Target, a YcnI-like domain-containing protein: MPRRFPVAAGCAILISGLMGAPASAHVVLDTREAPAGSYFKGLFRIGHGCGTSPTVRVTVQIPSGILSVRPQPKAGWTIDIRKKTLPEPVAGPHGKTVTEVVSEIVWDGGSLPNEHFDEFALQMKLPDAADGGVLIFPVIQDCVQGTRAWVEVPTPGQSRRDLTSPAPILTLTANPQAHKH

Starting design, a 74-residue minibinder: MSEEELEAMVYFAKFYMPAGPGRAFYDLYERWRRGERLSEAEEERLVRLGKYVAEEFRTYQRAVRRYTGERRPR

The predicted pose of the binder on its target:
Amino acid sequence: MPRRFPVAAGCAILISGLMGAPASAHVVLDTREAPAGSYFKGLFRIGHGCGTSPTVRVTVQIPSGILSVRPQPKAGWTIDIRKKTLPEPVAGPHGKTVTEVVSEIVWDGGSLPNEHFDEFALQMKLPDAADGGVLIFPVIQDCVQGTRAWVEVPTPGQSRRDLTSPAPILTLTANPQAHKH
Amino acid sequence: MSEEELEAMVYFAKFYMPAGPGRAFYDLYERWRRGERLSEAEEERLVRLGKYVAEEFRTYQRAVRRYTGERRPR
Repeated sequence: MPRRFPVAAGCAILISGLMGAPASAHVVLDTREAPAGSYFKGLFRIGHGCGTSPTVRVTVQIPSGILSVRPQPKAGWTIDIRKKTLPEPVAGPHGKTVTEVVSEIVWDGGSLPNEHFDEFALQMKLPDAADGGVLIFPVIQDCVQGTRAWVEVPTPGQSRRDLTSPAPILTLTANPQAHKH
Repeated sequence: MSEEELEAMVYFAKFYMPAGPGRAFYDLYERWRRGERLSEAEEERLVRLGKYVAEEFRTYQRAVRRYTGERRPR
């Protein structure tokens, strides 16, 4: 004997267009493609706060293979450059041996209102990747209230459009001058 | 490290570390996986590179887990 009537699963269709955030609302690189081995100025664009809360810290993780990166000075922000030791020395730009690389760059202590946008700039030497490839730059956006983490990458076959909080990417195009093994 | 975690790490290296220690790790790992006998120096290098890649992979995983995972009740 059933104890109670099952309530039919009401189809509460909420349709009014589930609008994913437009691509311009994501933290992205302004230029998303560059030749492997080239010098590149990366502009990380932030166009919104966390909800309505202003952005007060931006942390960019630097992917493996970048041996030289320098942030542009930014008025109103303190910049912290964090480093880590490579597992083995490598030949770097200008014939220098590199044993340590930048792992993260942090812009801290500013205030970027939700109603504004800004760009956070890095100058870097892109790695020699003769076959090209994709670099990811995870970004943690801290606000007065809340945090947005731009850290997701697609699985094979998944569209970046389907990700809620995709990490900024840079596609390296093949460059014969950057040929390496 | 579990076999599943190793496979996830190798996938990450393959697709998102196209240069530097990640590419070096992946290329050497693939030689080993295919059955090639590595020299003692190459085995030591594989372990050293693997530790570095594992740390980068874990840093990524911590960021994903902290901010996108099963944290609703937290």

The site spans strands and loops of the target. The binder's first helix and the following loop meet target P127, G133 to I136, and the loop around V153. Its third helix runs from target K84 to E88 across to A149 and V151. All structures and binding outcomes here are computed rather than measured.

## Mutant 1: F15Y

The swap modeled here is F15Y, and it appears to leave binding about the same. Either ring, on the binder's first helix, only grazes target V134, so the added hydroxyl probably has little to engage. The starting design remains the running best.

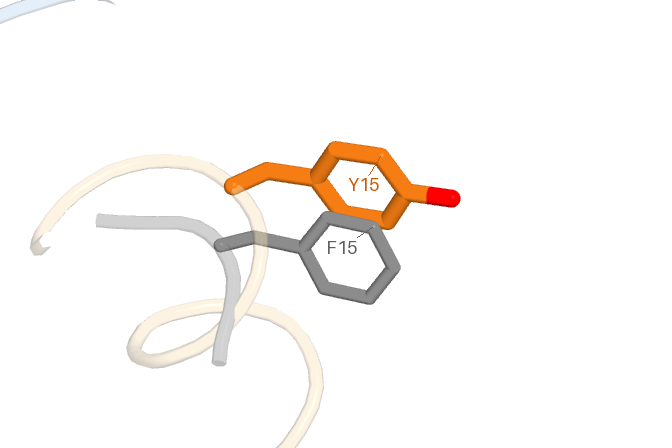
F15Y, with the old side chain gray and the new one orange; target residues, blue in close-ups, are too distant to be drawn here. These views use one predicted model apiece and draw its polar contacts as dashes; a bond that most other predictions lack is treated as absent in the text.

## Mutant 2: A19Y

The A19Y mutant's predicted grip is hardly tighter or looser than before. In the loop after the first helix, alanine touches target P127. Tyrosine also reaches A129, L135 and L172, and hydrogen-bonds to the backbone of G132 and G133. However, the binder shifts and its P18 leaves target G133 to L135, so gains and losses may cancel. The swap is not kept.

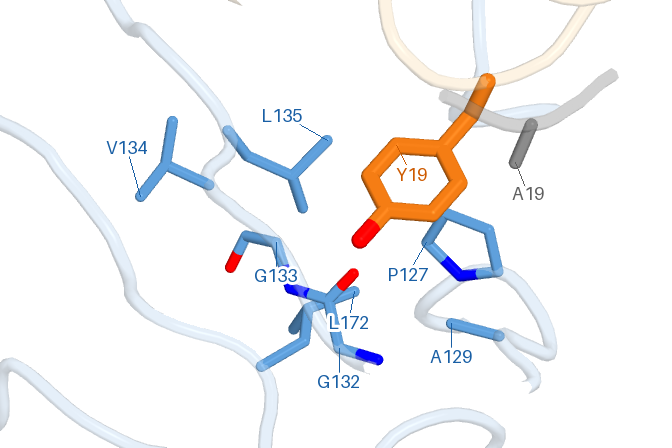
A19Y among target P127, A129, G132, G133, L135 and L172.

## Mutant 3: A19L

In silico, A19L should lower affinity. Leucine adds target A129 to the P127 contact, but binder P18 again loses its partners. Bulk here seems to dislodge the neighboring proline, and leucine lacks tyrosine's compensating hydrogen bonds. Alanine stays.

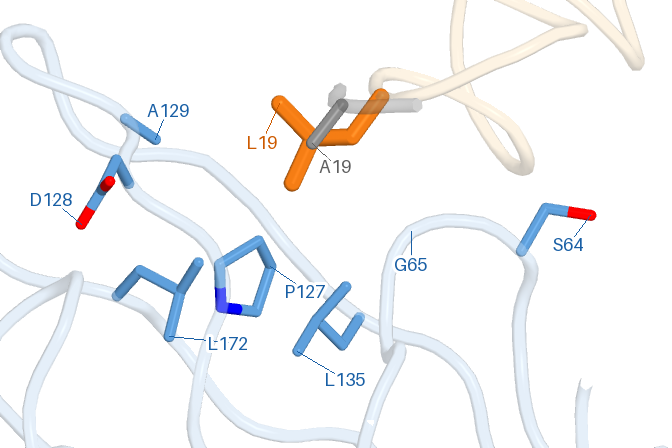
A19L beside target P127, A129 and L135.

## Mutant 4: Y52P

The Y52P mutant shows far poorer predicted binding. Tyrosine, on the third helix, lies against target K84, L86 and P87, whereas proline only brushes P87. The binder moves, its L49 leaves P87, and its E56 loses a salt bridge to K84. Besides removing the ring, proline probably strains the helix. The swap is dropped.

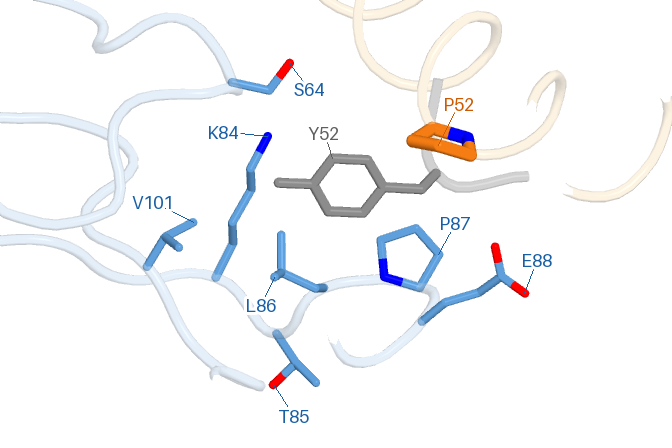
Y52P with target K84, L86 and P87.

## Mutant 5: Y52L

Checked in silico, Y52L looks like a downgrade. Leucine suits a helix and retains target K84 and P87, but misses L86. The binder shifts, and its P21, R48 and L49 no longer nestle against P87. A branched side chain seems a poor substitute for a flat ring, and the running best is unchanged.

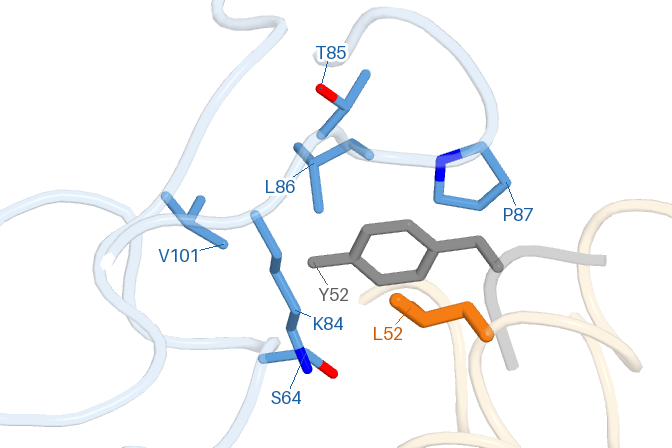
Y52L near target K84, L86 and P87.

## Mutant 6: Y52F

When Y52F is modeled, it appears to enhance binding. Phenylalanine keeps target K84, L86 and P87 and adds S64. Binder P21 also reaches S64, and binder Y60 gains a hydrogen bond to the backbone of target V153. Without its hydroxyl, the ring may settle more comfortably on this largely nonpolar surface. This mutant becomes the running best.

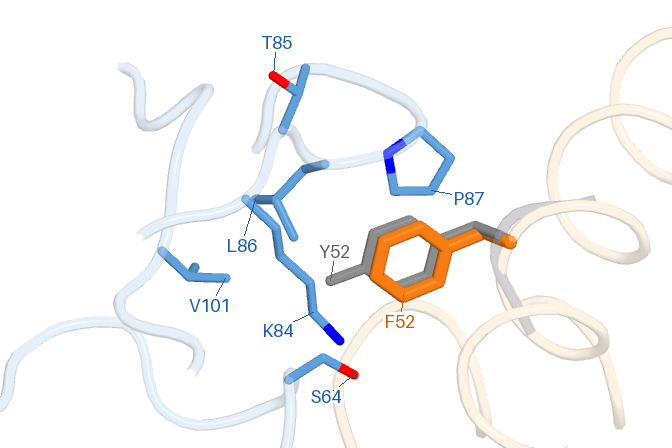
Y52F with target S64, K84, L86 and P87.

## Mutant 7: F52I

The F52I mutant's computed grip is far looser than before. Of the ring's partners, isoleucine retains only target P87. The binder repositions, and its P21 and R48 lose their hold on that proline. Isoleucine branches close to the backbone and probably cannot span the same surface. F52 stays.

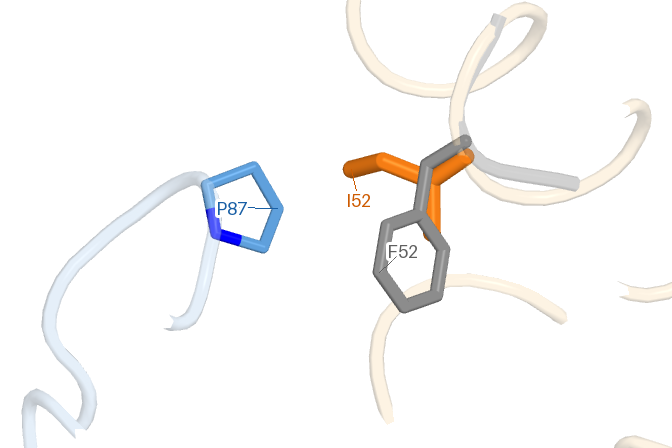
F52I beside target P87, with the old binder laid onto the new pose.

## Mutant 8: A63L

By computation, A63L should raise affinity. In the running best, this third-helix alanine scarcely reaches target V151, while leucine rests against it. The longer nonpolar side chain plausibly fills a gap, outweighing a lost contact between binder Y16 and target V134. A63L joins Y52F in the running best.

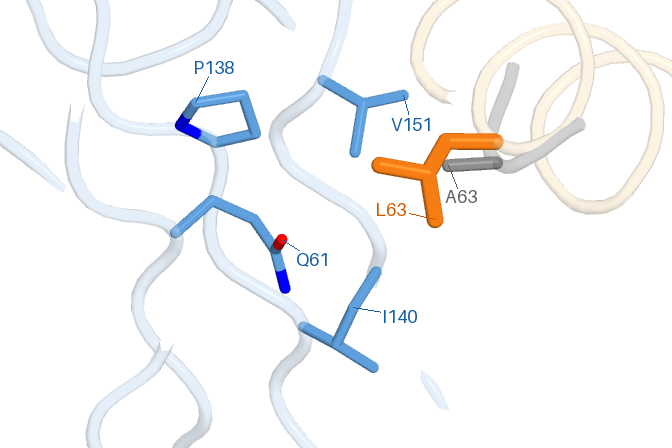
A63L among target Q61, P138, I140 and V151.

## Mutant 9: L63K

The L63K mutant shows essentially unchanged binding in the model. Lysine gives up target V151 for a hydrogen bond to Q61 and a salt bridge with E104. These polar partners beside the nonpolar patch apparently make it an even trade. Leucine is retained.

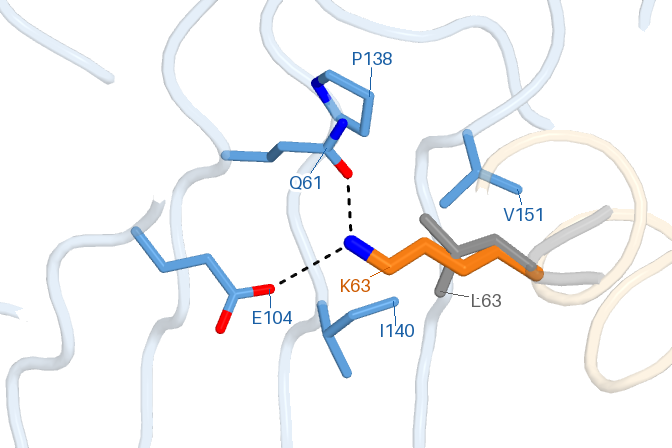
L63K with target Q61, E104 and V151.

## Mutant 10: Y16I

Assessed computationally, Y16I looks like a large downgrade. The first-helix tyrosine lies across target I136 and V153 and hydrogen-bonds to the backbone of P154. Isoleucine keeps only V153. As the binder shifts, its F12 leaves I136 and its R23 loses a salt bridge with target D131, suggesting that tyrosine helps seat this whole region. Y16 stays.

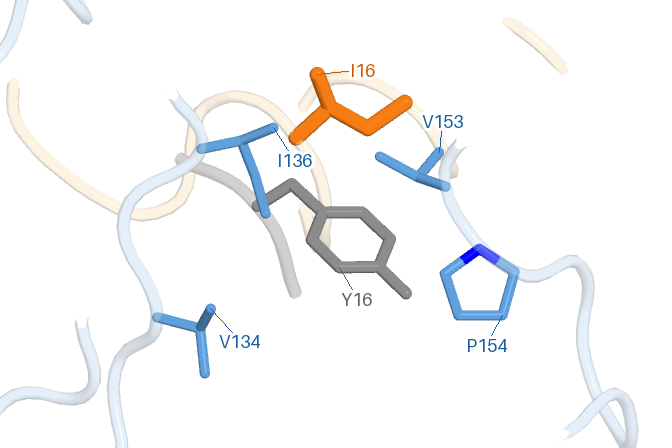
Y16I with target V134, I136, V153 and P154.

## Mutant 11: F52L

The modeled swap is F52L, and it appears to impair binding. Leucine touches target S64, K84 and P87, as phenylalanine does in the running best. Despite gains elsewhere, binder P21 and R48 let go of P87, including R48's hydrogen bond to its backbone. The ring may matter partly by positioning these neighbors, and it is retained.

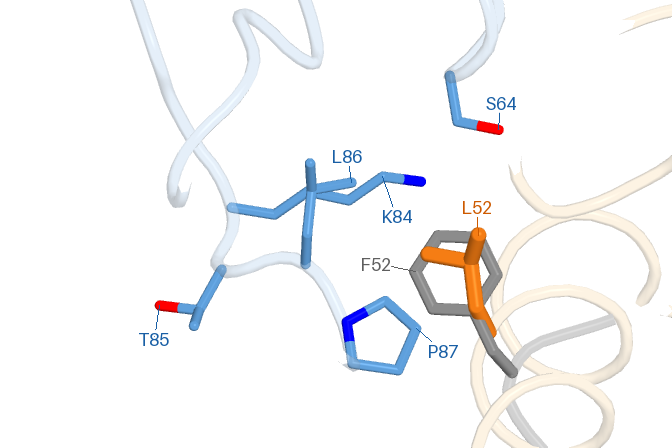
F52L near target S64, K84, L86 and P87.

## Mutant 12: P73Q

The P73Q mutant's expected grip is about the same as before. The binder shifts, but neither residue, in its C-terminal tail, makes a lasting contact with the target, which may explain the indifference. The swap is not carried forward.

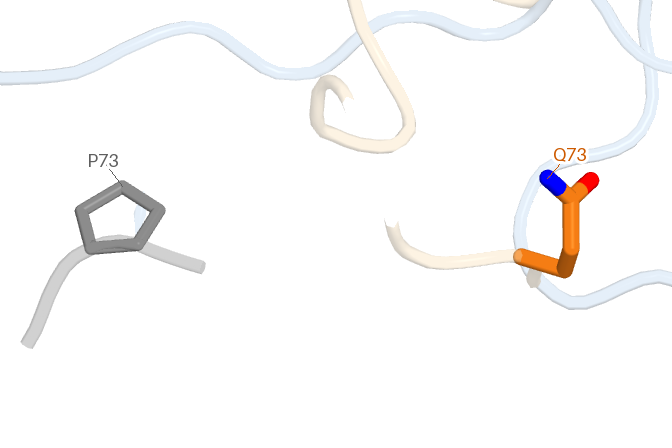
P73Q, with the old binder laid onto the new pose and no target residue near enough to draw.

## Mutant 13: R72W

In silico, R72W should increase affinity. Arginine in the tail only skims target T164. Tryptophan lies against target V153 and T155 and hydrogen-bonds to the V153 backbone. Binder P73 now meets T155 and binder L63 reaches P138, though binder V64 leaves V151. The broad indole seems to fasten the tail to this target loop. R72W joins Y52F and A63L in the running best.

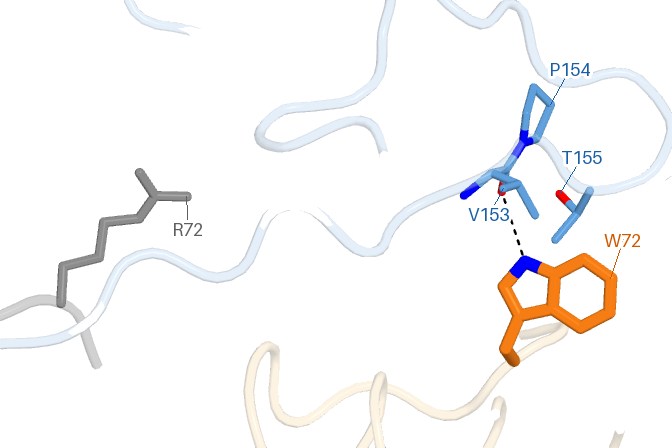
R72W with target V153, P154 and T155, the old binder laid onto the new pose.

## Mutant 14: Y16I with W72 present

On this running best, the Y16I mutant shows poorer predicted binding. Isoleucine now keeps both target I136 and V153, but the hydrogen bond to P154 is again lost. Binder F12 leaves I136, and binder P18 leaves G133 and V134. The penalty is milder than before, perhaps because W72 steadies the same target loop. Tyrosine stays.

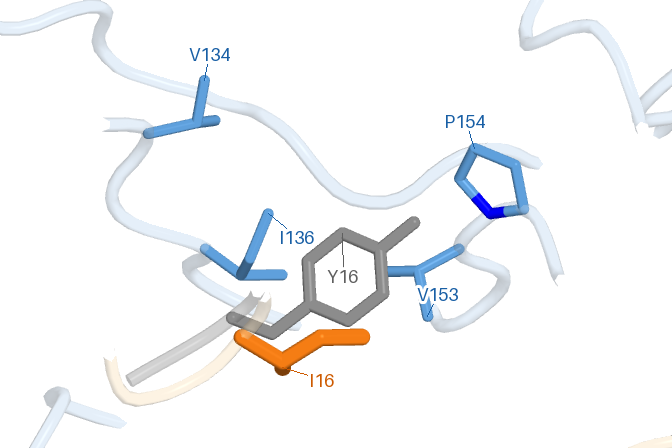
Y16I beside target V134, I136, V153 and P154.

## Mutant 15: T68R

Checked by computation, T68R looks like a step down. Threonine, late in the third helix, lightly touches target V151 and E152, while arginine finds no stable partner. Binder V64 regains V151, but binder L63 loses P138 and W72 loses its hold on target V153. The long, charged side chain may disturb the seating of the tail. The swap is dropped.

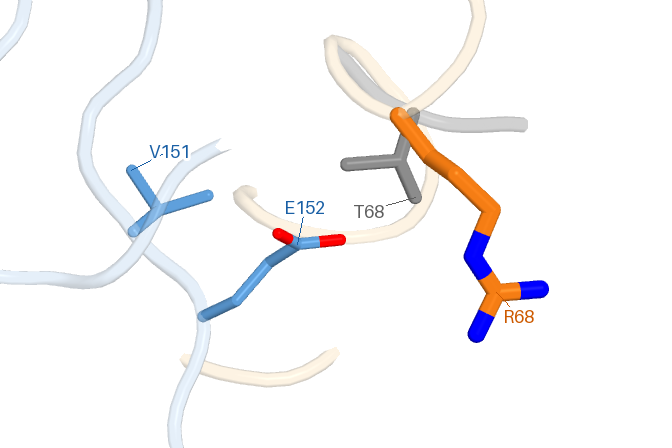
T68R near target V151 and E152.

## What the target wants

The best design overall carries Y52F, A63L and R72W. It is predicted to bind far better than the start, with a confidently modeled interface.

Its sequence: MSEEELEAMVYFAKFYMPAGPGRAFYDLYERWRRGERLSEAEEERLVRLGKFVAEEFRTYQRLVRRYTGERWPR

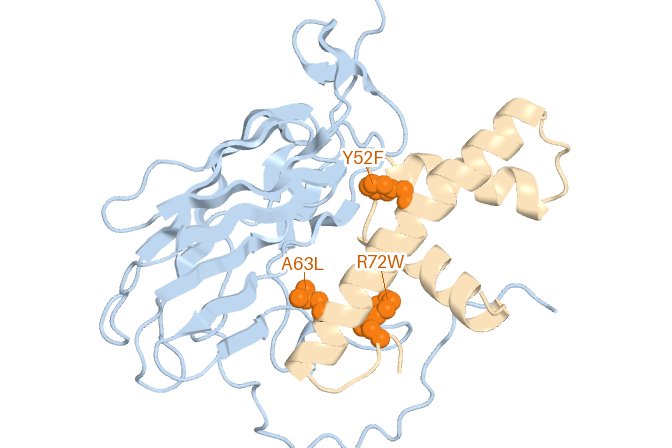
The final complex, with the target pale blue, the binder pale orange and the side chains that differ from the start as orange spheres.

The predictions favor aromatic side chains at three binder positions: phenylalanine at 52 against target S64, K84, L86 and P87; tyrosine at 16 across I136 and V153, bonded to the P154 backbone; and tryptophan at 72 on V153 and T155. Position 63 benefits from more reach than alanine offers, with leucine on the nonpolar patch and lysine toward target Q61 and E104 faring about equally. Around these, binder Y60 bonds to the target backbone, and salt bridges join binder R23 to D131, R45 and R48 to E88, and E56 to K84, though no swap tests their worth.

The predictions disfavor proline or branched aliphatic residues at 52, isoleucine at 16, leucine at 19 and arginine at 68, while F15Y, A19Y and P73Q bring no clear gain. Each unfavorable swap also costs contacts at other binder positions, so the favored side chains are those that fit their own patch while leaving P18, R48 and W72 seated.